User: Which surface of the target, a toxin, does this nanobody cover?

Target: MKRTIQVMQEADADLKSIWFYGYWNFGINKAEDYARKLYQRFYHLEENELGRKRVDLGNAIFSMPHREHVIYYLVESENVFIMRVLHHSQDALSQISIPIWF

Starting nanobody: QVQLQESGGGLVQAGGSLRLSCAASRSISDDSRLNWYRQPPGMQRELVATIFKDGFPVYADSVKGRFTISRDRARNTVYLQMNSLKPEDTGVYYCNAWDNRSNKRISNWYWGQGTQVTVSS

This is the structural model for those sequences.
């Protein structure tokens, strides 16, 4: 049985920010291509592809690198929750465990 | 399954205007990003305009200031208003919905069948 991919609101905001960064720096086509490949990576998590276990962030939390970013997700029996998509230079503990100031 | 149908294409002289419509067979998710692509003769399909779920539009540089994307949620329709048309705008125009629903598999975008736009000199 495949797990359902759930993109959390914070991850959706991360994806929009990644898209705009790509758009401003590399153009609309590069931004769209990067976004499409990120979603393809999410769908690989439907079955059995698990990244690095991140007990420091919480039980059942995993990370998986994708080019310049790291995907952080929570795995349950029927669902995978995409929590955040952060640039590899960002501190995951501060971004996931503490509210982000704007 | 959502079906998309484009309309409003045709032959127009340079400097003219067209309004493309894309009707959906059923309501598209509020979380969906909606897009217009075009395929110029002999070239690859390229993104022309997109509208995010919050209503914020983004345009390719080649059409910025001339084209406007919009949507009407009540009619399940997305529009592309094309002004000051140039011969370079010639191509088949496709609408596309990026459905972010959790049960979608591997880059399952909904595509229309396309409408031809021809801009004469």
């Amino acid at each position: 049985m495949k797990r359902t991919i759930q993109v959390m609101q914070e991850a959706d905001a991360d994806l929009k920010s990644i898209w705009f960064y790509g758009y401003w720096n590399f153009g609309i086509n590069k931004a769209e291509d990067y976004a499409r490949k990120l979603y393809q990576r999410f769908y690989h998590l439907e079955e059995n592809e698990l990244g690095r276990k991140r007990v420091d962030l919480g039980n059942a939390i995993f990370s998986m690198p994708h080019r310049e970013h790291v995907i952080y997700y929570l795995v349950e029996s029927e669902n995978v929750f995409i929590m955040r998509v952060l640039h590899h230079s960002q501190d995951a503990l501060s971004q996931i465990s503490i509210p982000i100031w704007f | 399954q959502v079906q998309l149908q484009e309309s409003g294409g045709g032959l127009v002289q340079a400097g003219g205007s067209l309004r493309l419509s894309c009707a959906a067979s059923r309501s598209i998710s509020d979380d969906s990003r909606l897009n217009w692509y075009r395929q110029p003769p002999g070239m690859q399909r390229e993104l022309v305009a997109t509208i995010f779920k919050d209503g914020f539009p983004v345009y390719a540089d080649s059409v910025k200031g001339r084209f406007t994307i919009s949507r009407d949620r009540a009619r399940n329709t997305v529009y592309l208003q094309m002004n000051s048309l140039k011969p370079e705008d010639t191509g088949v125009y496709y609408c596309n919905a990026w459905d972010n629903r959790s049960n979608k598999r591997i880059s399952n975008w909904y595509w229309g069948q396309g409408t031809q736009v021809t801009v004469s000199s």

Advisor: It covers a mostly helical face, where the target's aromatic Trp19, Phe20 and Tyr23 lie among charged Asp12, Lys16, Glu32 and Arg36. Numbering is sequential along each chain, not by an antibody scheme. All structures and binding effects here are computed rather than measured, so they may be mistaken.

User: The first step swaps Thr50Lys and Asp54Ser in the binder's CDR2. What happens?

Advisor: Predicted affinity decreases sharply, and no reliable binding pose emerges. Thr50 originally rests against target Trp19, while Asp54 forms a salt bridge with target Lys16. Crowding by lysine or the lost charge pair could be responsible. The start remains the running best.

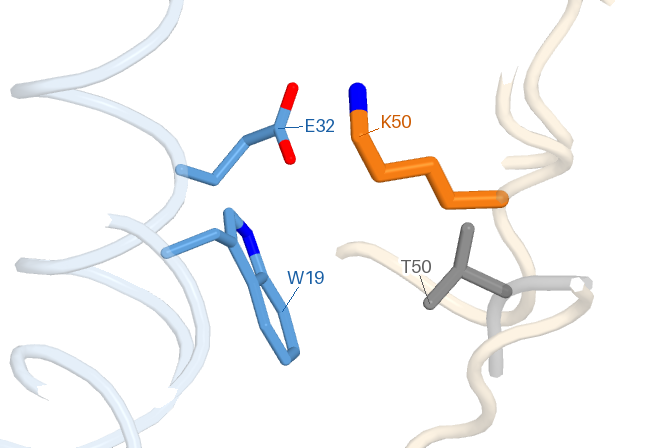
Thr50Lys near target Trp19 and Glu32, with the old side chain gray, the new one orange and target residues blue. Only one of the repeated predictions is pictured each time, with dashes for its possible hydrogen bonds; the discussion ignores those that don't recur across predictions.

User: What about Tyr59Trp in CDR2 with Ser107Gly in CDR3?

Advisor: Predicted affinity holds about level, and neither swap is kept. Position 59 trades a backbone hydrogen bond to target Tyr23 for glancing contact with target Tyr23 and Ile28; position 107 still has no steady partner. Binder Lys64 also loses target Tyr23, and binder Trp98 loses target Arg36, suggesting these contacts are dispensable.

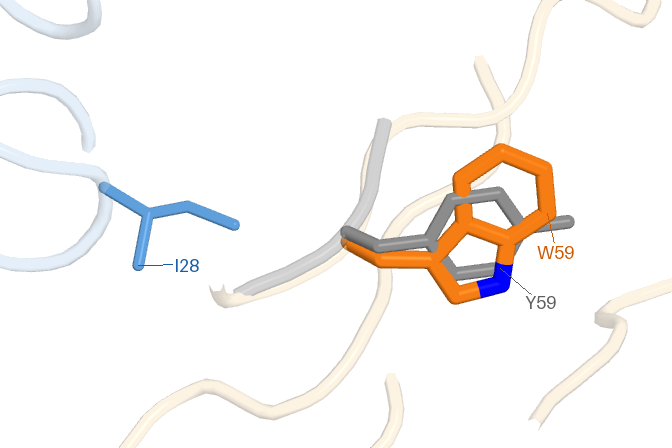
Tyr59Trp beside target Ile28.

User: And Thr50Asp alone?

Advisor: This is expected to be a much weaker binder, with no dependable pose. Threonine's place against target Trp19 probably tolerates charge poorly, which also fits the lysine result.

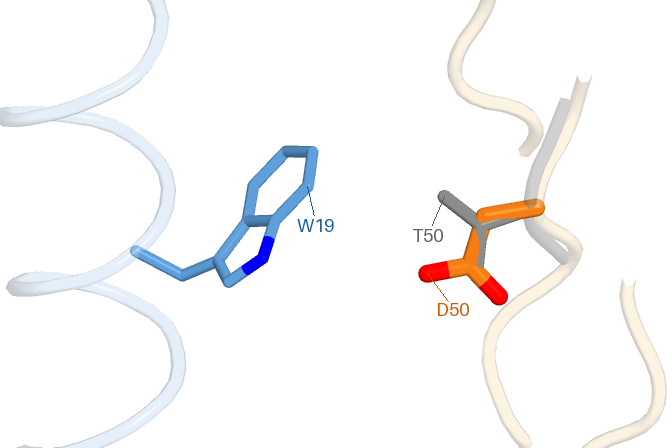
Thr50Asp, overlaid on the earlier pose, near target Trp19.

User: What does Trp109Glu in CDR3 do?

Advisor: The modelled interface improves, making this the running best. Tryptophan has no steady partner, whereas glutamate forms a salt bridge with target Arg36. That apparently outweighs losing binder Tyr37's hydrogen bond to target Glu32 and binder Arg105's salt bridge to target Glu46.

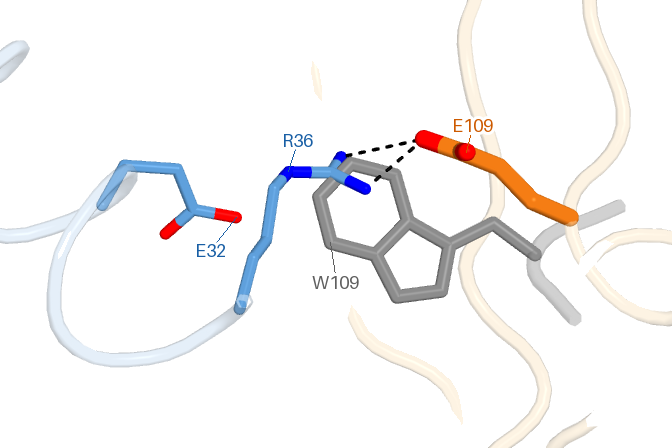
Trp109Glu with target Glu32 and Arg36.

User: From there, Val58Leu in CDR2 and Ser102Ile in CDR3?

Advisor: Predicted affinity decreases, so both are dropped. Leucine meets target Trp19, Phe20 and Tyr23 just as valine does, while position 102 goes from grazing target Tyr43 to lying against target Gln9. These contacts do not explain the decline.

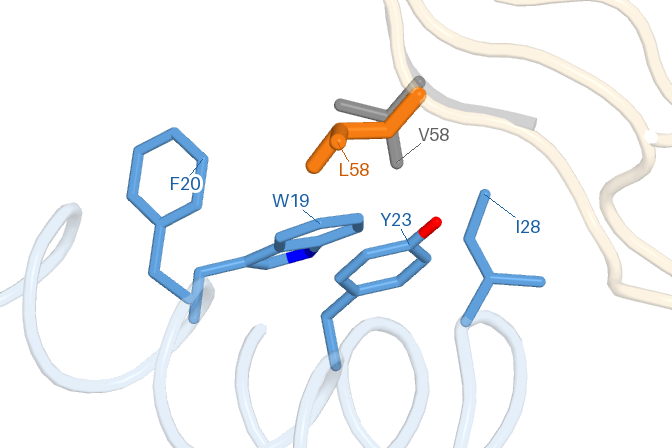
Val58Leu among target Trp19, Phe20, Tyr23 and Ile28.

User: How about Arg33Leu in CDR1 with Phe56Leu in CDR2?

Advisor: The modelled interface deteriorates greatly, and the binder cannot be placed with confidence. In the running best, Arg33 pairs with target Glu32 and Phe56 leans on target Phe20. Leucine cannot supply that positive charge, a plausible cause, though this step does not separate the swaps.

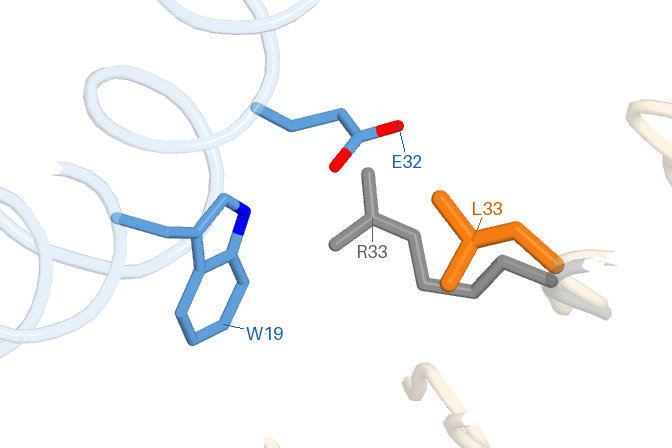
Arg33Leu, overlaid on the earlier pose, near target Trp19 and Glu32.

User: Val58Asn together with Glu109Leu?

Advisor: A far weaker binder is expected, with its pose uncertain. Polar asparagine replaces the valine against the target's aromatic patch, and leucine removes the charge that pairs with target Arg36. Either could hurt.

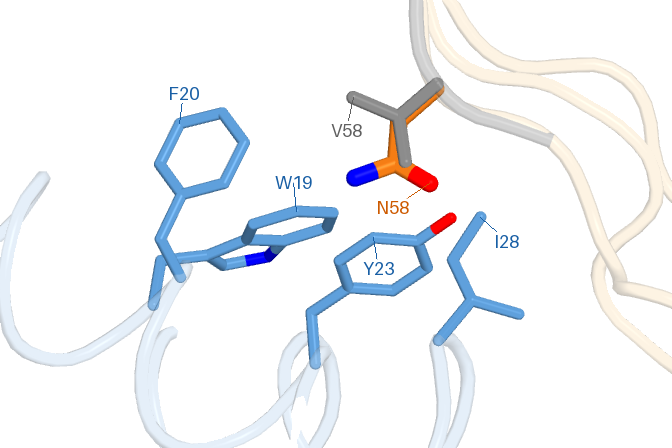
Val58Asn, overlaid on the earlier pose, with target Trp19, Phe20, Tyr23 and Ile28.

User: What if Phe56Leu comes with Ser107Pro?

Advisor: Predicted affinity increases, and both swaps join Glu109 in the running best. Leu56 keeps the contact with target Phe20. Unlike the unengaged serine, Pro107 nestles against target Tyr39 and makes a backbone hydrogen bond to target Tyr43, although binder Asn96 loses its hydrogen bond to target Arg36. Proline may stiffen the loop usefully, but the gain belongs to the pair. Leu56 being tolerated here points to Arg33Leu as the earlier problem.

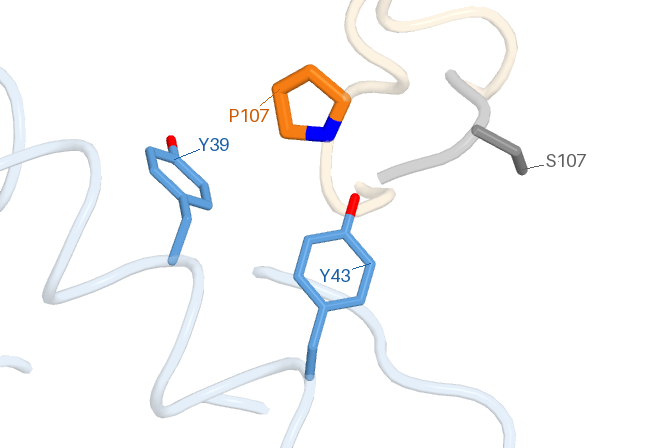
Ser107Pro near target Tyr39 and Tyr43, with the old binder overlaid on the new pose.

User: Next, Phe52Ile in CDR2 and Trp98Tyr in CDR3?

Advisor: Predicted affinity decreases steeply, leaving no trustworthy pose. Phe52 ordinarily lies against target Trp19 and Phe20, and Trp98 against target Arg36 and Tyr39. The smaller replacements may cover those surfaces poorly.

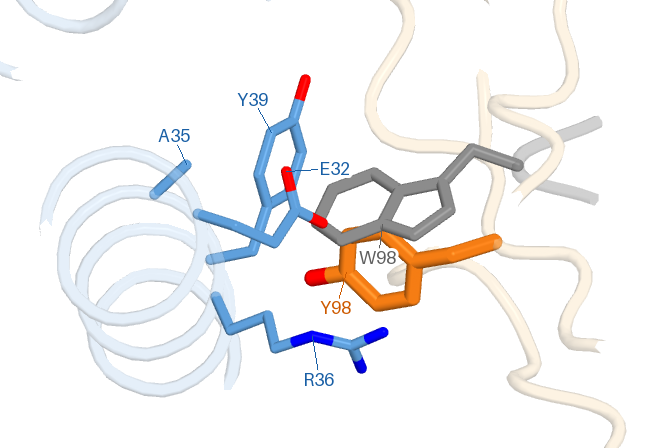
Trp98Tyr with target Glu32, Ala35, Arg36 and Tyr39.

User: And Trp98Gln with Lys104Thr, both in CDR3?

Advisor: The modelled interface is about as good as before, so the running best stands. Gln98 exchanges tryptophan's packing for a hydrogen bond to target Glu32. Position 104 trades a backbone-to-backbone hydrogen bond with target Val7 for contact with target Ile5, and binder Arg105 regains target Glu46. Since Trp98 seems replaceable, Phe52Ile becomes the likelier culprit in the previous step.

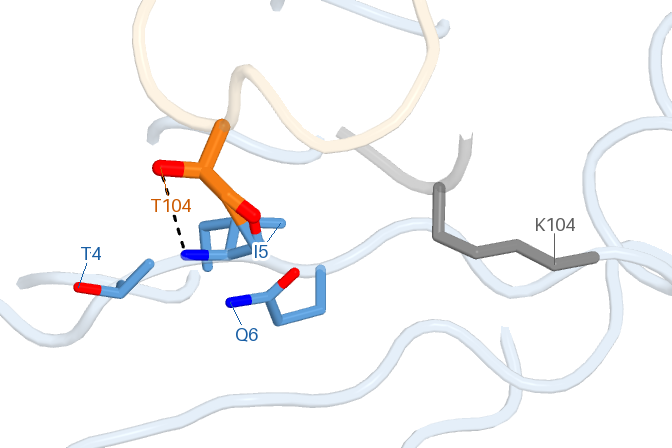
Lys104Thr near target Thr4, Ile5 and Gln6, with the old binder overlaid on the new pose.

User: Suppose Trp98Gln is paired with Glu109Asn instead?

Advisor: Predicted affinity is essentially unchanged, and neither is adopted. Gln98 again leaves target Arg36 and Tyr39 to bond with target Glu32, while Asn109 gives up the salt bridge to target Arg36. That bridge seems unnecessary in this setting, perhaps because the new bond compensates.

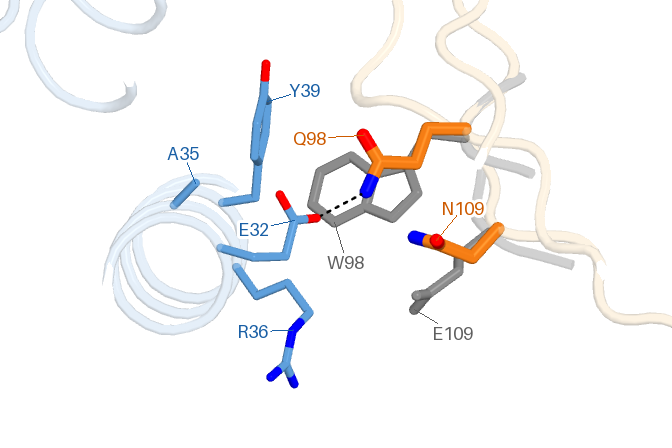
Trp98Gln and Glu109Asn with target Glu32, Ala35, Arg36 and Tyr39.

User: What comes of Asp54Asn and Pro107Thr?

Advisor: The modelled interface deteriorates. Position 54 loses its salt bridge to target Lys16, and position 107 its hold on target Tyr39 and Tyr43. Neither finds another steady partner, so both may contribute.

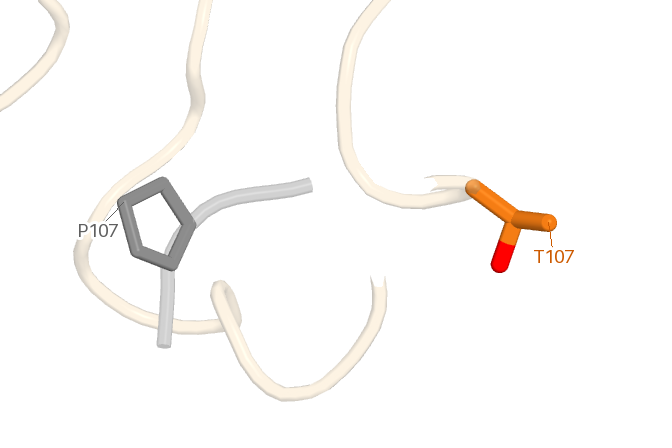
Pro107Thr, with the old binder overlaid on the new pose and no target residue near enough to draw.

User: Asp54Gln by itself?

Advisor: It is expected to be a weaker binder. Neutral glutamine makes no lasting contact where aspartate pairs with target Lys16. This suggests the negative charge matters, consistent with the serine and asparagine variants.

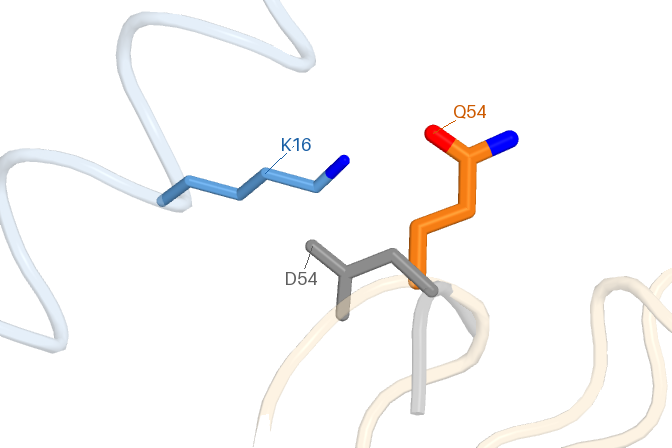
Asp54Gln near target Lys16.

User: How does Arg33Pro fare?

Advisor: Predicted affinity decreases greatly, and no convincing pose remains. Proline cannot make arginine's salt bridge to target Glu32 and may also distort CDR1. Lost charge is the explanation it shares with leucine.

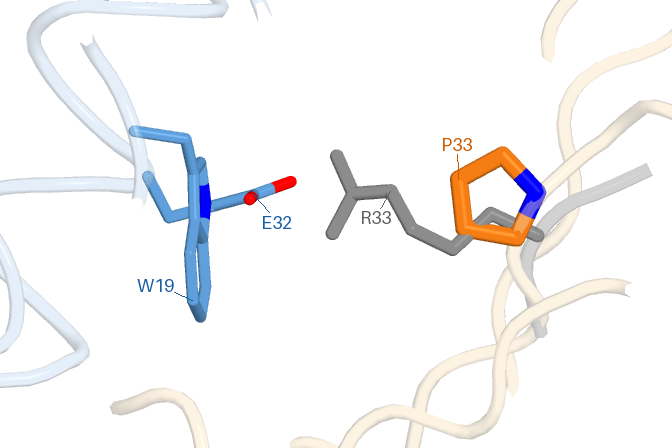
Arg33Pro, overlaid on the earlier pose, near target Trp19 and Glu32.

User: And Arg33Lys with Asp99Glu in CDR3?

Advisor: This is expected to be a stronger binder, and it becomes the running best. Lysine preserves the salt bridge to target Glu32, while neither acid at position 99 has a steady target contact. The contacts reveal neither the reason for the gain nor which swap provides it.

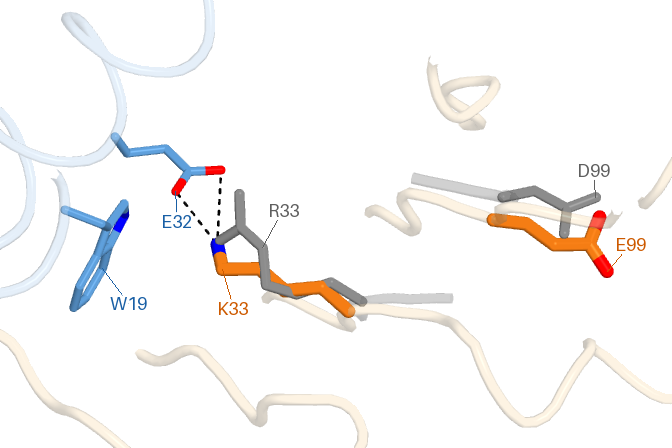
Arg33Lys and Asp99Glu with target Trp19 and Glu32.

User: What about Trp98Ile and Pro107Ile?

Advisor: Predicted affinity decreases, so neither stays. Ile98 still contacts target Arg36, to which binder Asn96 regains its hydrogen bond. Ile107 retains proline's contacts and adds packing against target Tyr43. However, neighboring binder Ile106 loses target Ile5, Tyr39 and Phe42, and that hydrophobic loss may outweigh the additions.

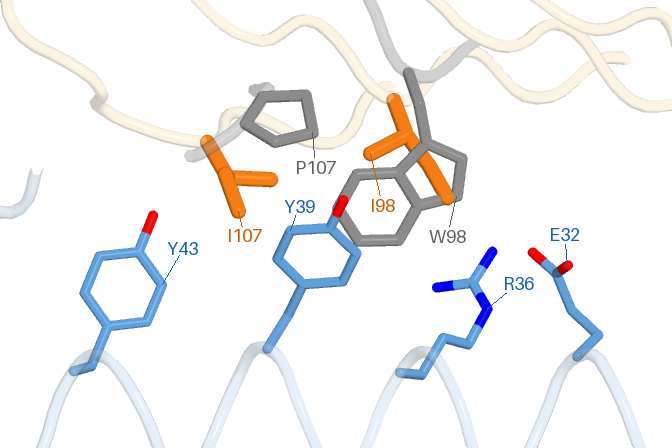
Pro107Ile and Trp98Ile with target Glu32, Arg36, Tyr39 and Tyr43.

User: And Lys53Asn in CDR2?

Advisor: Predicted affinity stays about the same, and Lys53 is retained. Its salt bridge to target Asp12 disappears with asparagine, while binder Phe52 gains contact with target Lys16. Either the bridge adds little or that packing offsets it.

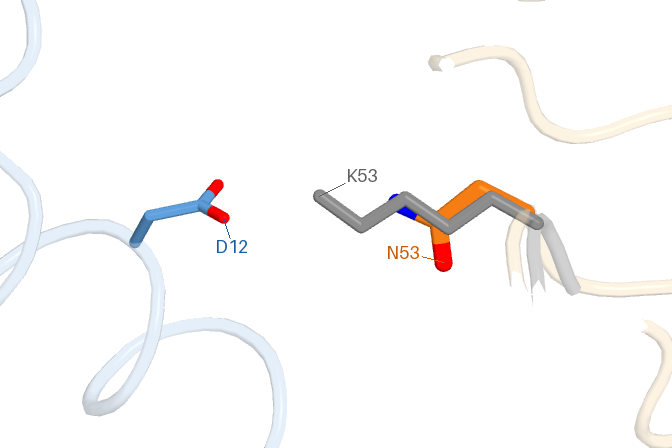
Lys53Asn near target Asp12.

User: Which design is best overall?

Advisor: The one carrying Arg33Lys, Phe56Leu, Asp99Glu, Ser107Pro and Trp109Glu. It is expected to be a much stronger binder than the start, though confidence in its modelled interface is moderate.

Final nanobody: QVQLQESGGGLVQAGGSLRLSCAASRSISDDSKLNWYRQPPGMQRELVATIFKDGLPVYADSVKGRFTISRDRARNTVYLQMNSLKPEDTGVYYCNAWENRSNKRIPNEYWGQGTQVTVSS

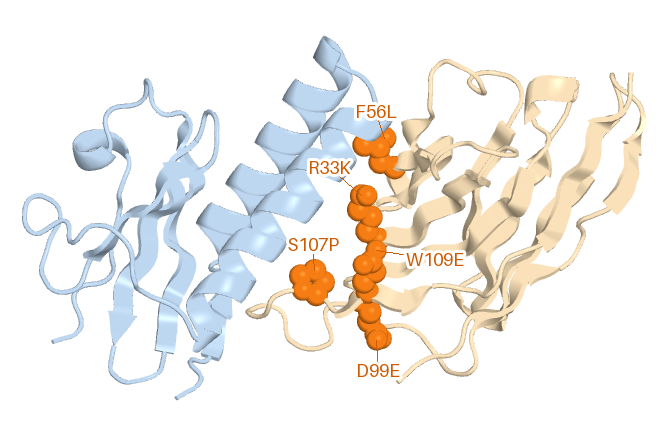
The final complex, with the target pale blue, the binder pale orange and side chains that differ from the start as orange spheres.

User: So what does this target want from a binder?

Advisor: The predictions favor uncharged packing over the target's Trp19, Phe20 and Tyr23, supplied by the binder's small Thr50, aromatic Phe52 and hydrophobic Leu56 and Val58, though the evidence for the last three comes from paired swaps. Around that patch they favor complementary charges: positive at binder position 33 for target Glu32, negative at 54 for target Lys16 and, less strictly, negative at 109 for target Arg36. In CDR3, they favor Ile106 and Pro107 against target Tyr39 and Tyr43. Binder positions 53, 59 and 98 appear more forgiving.

They argue against putting a charge at binder position 50, neutralizing 33 or 54, or adding loop contacts at the expense of Ile106's hydrophobic packing.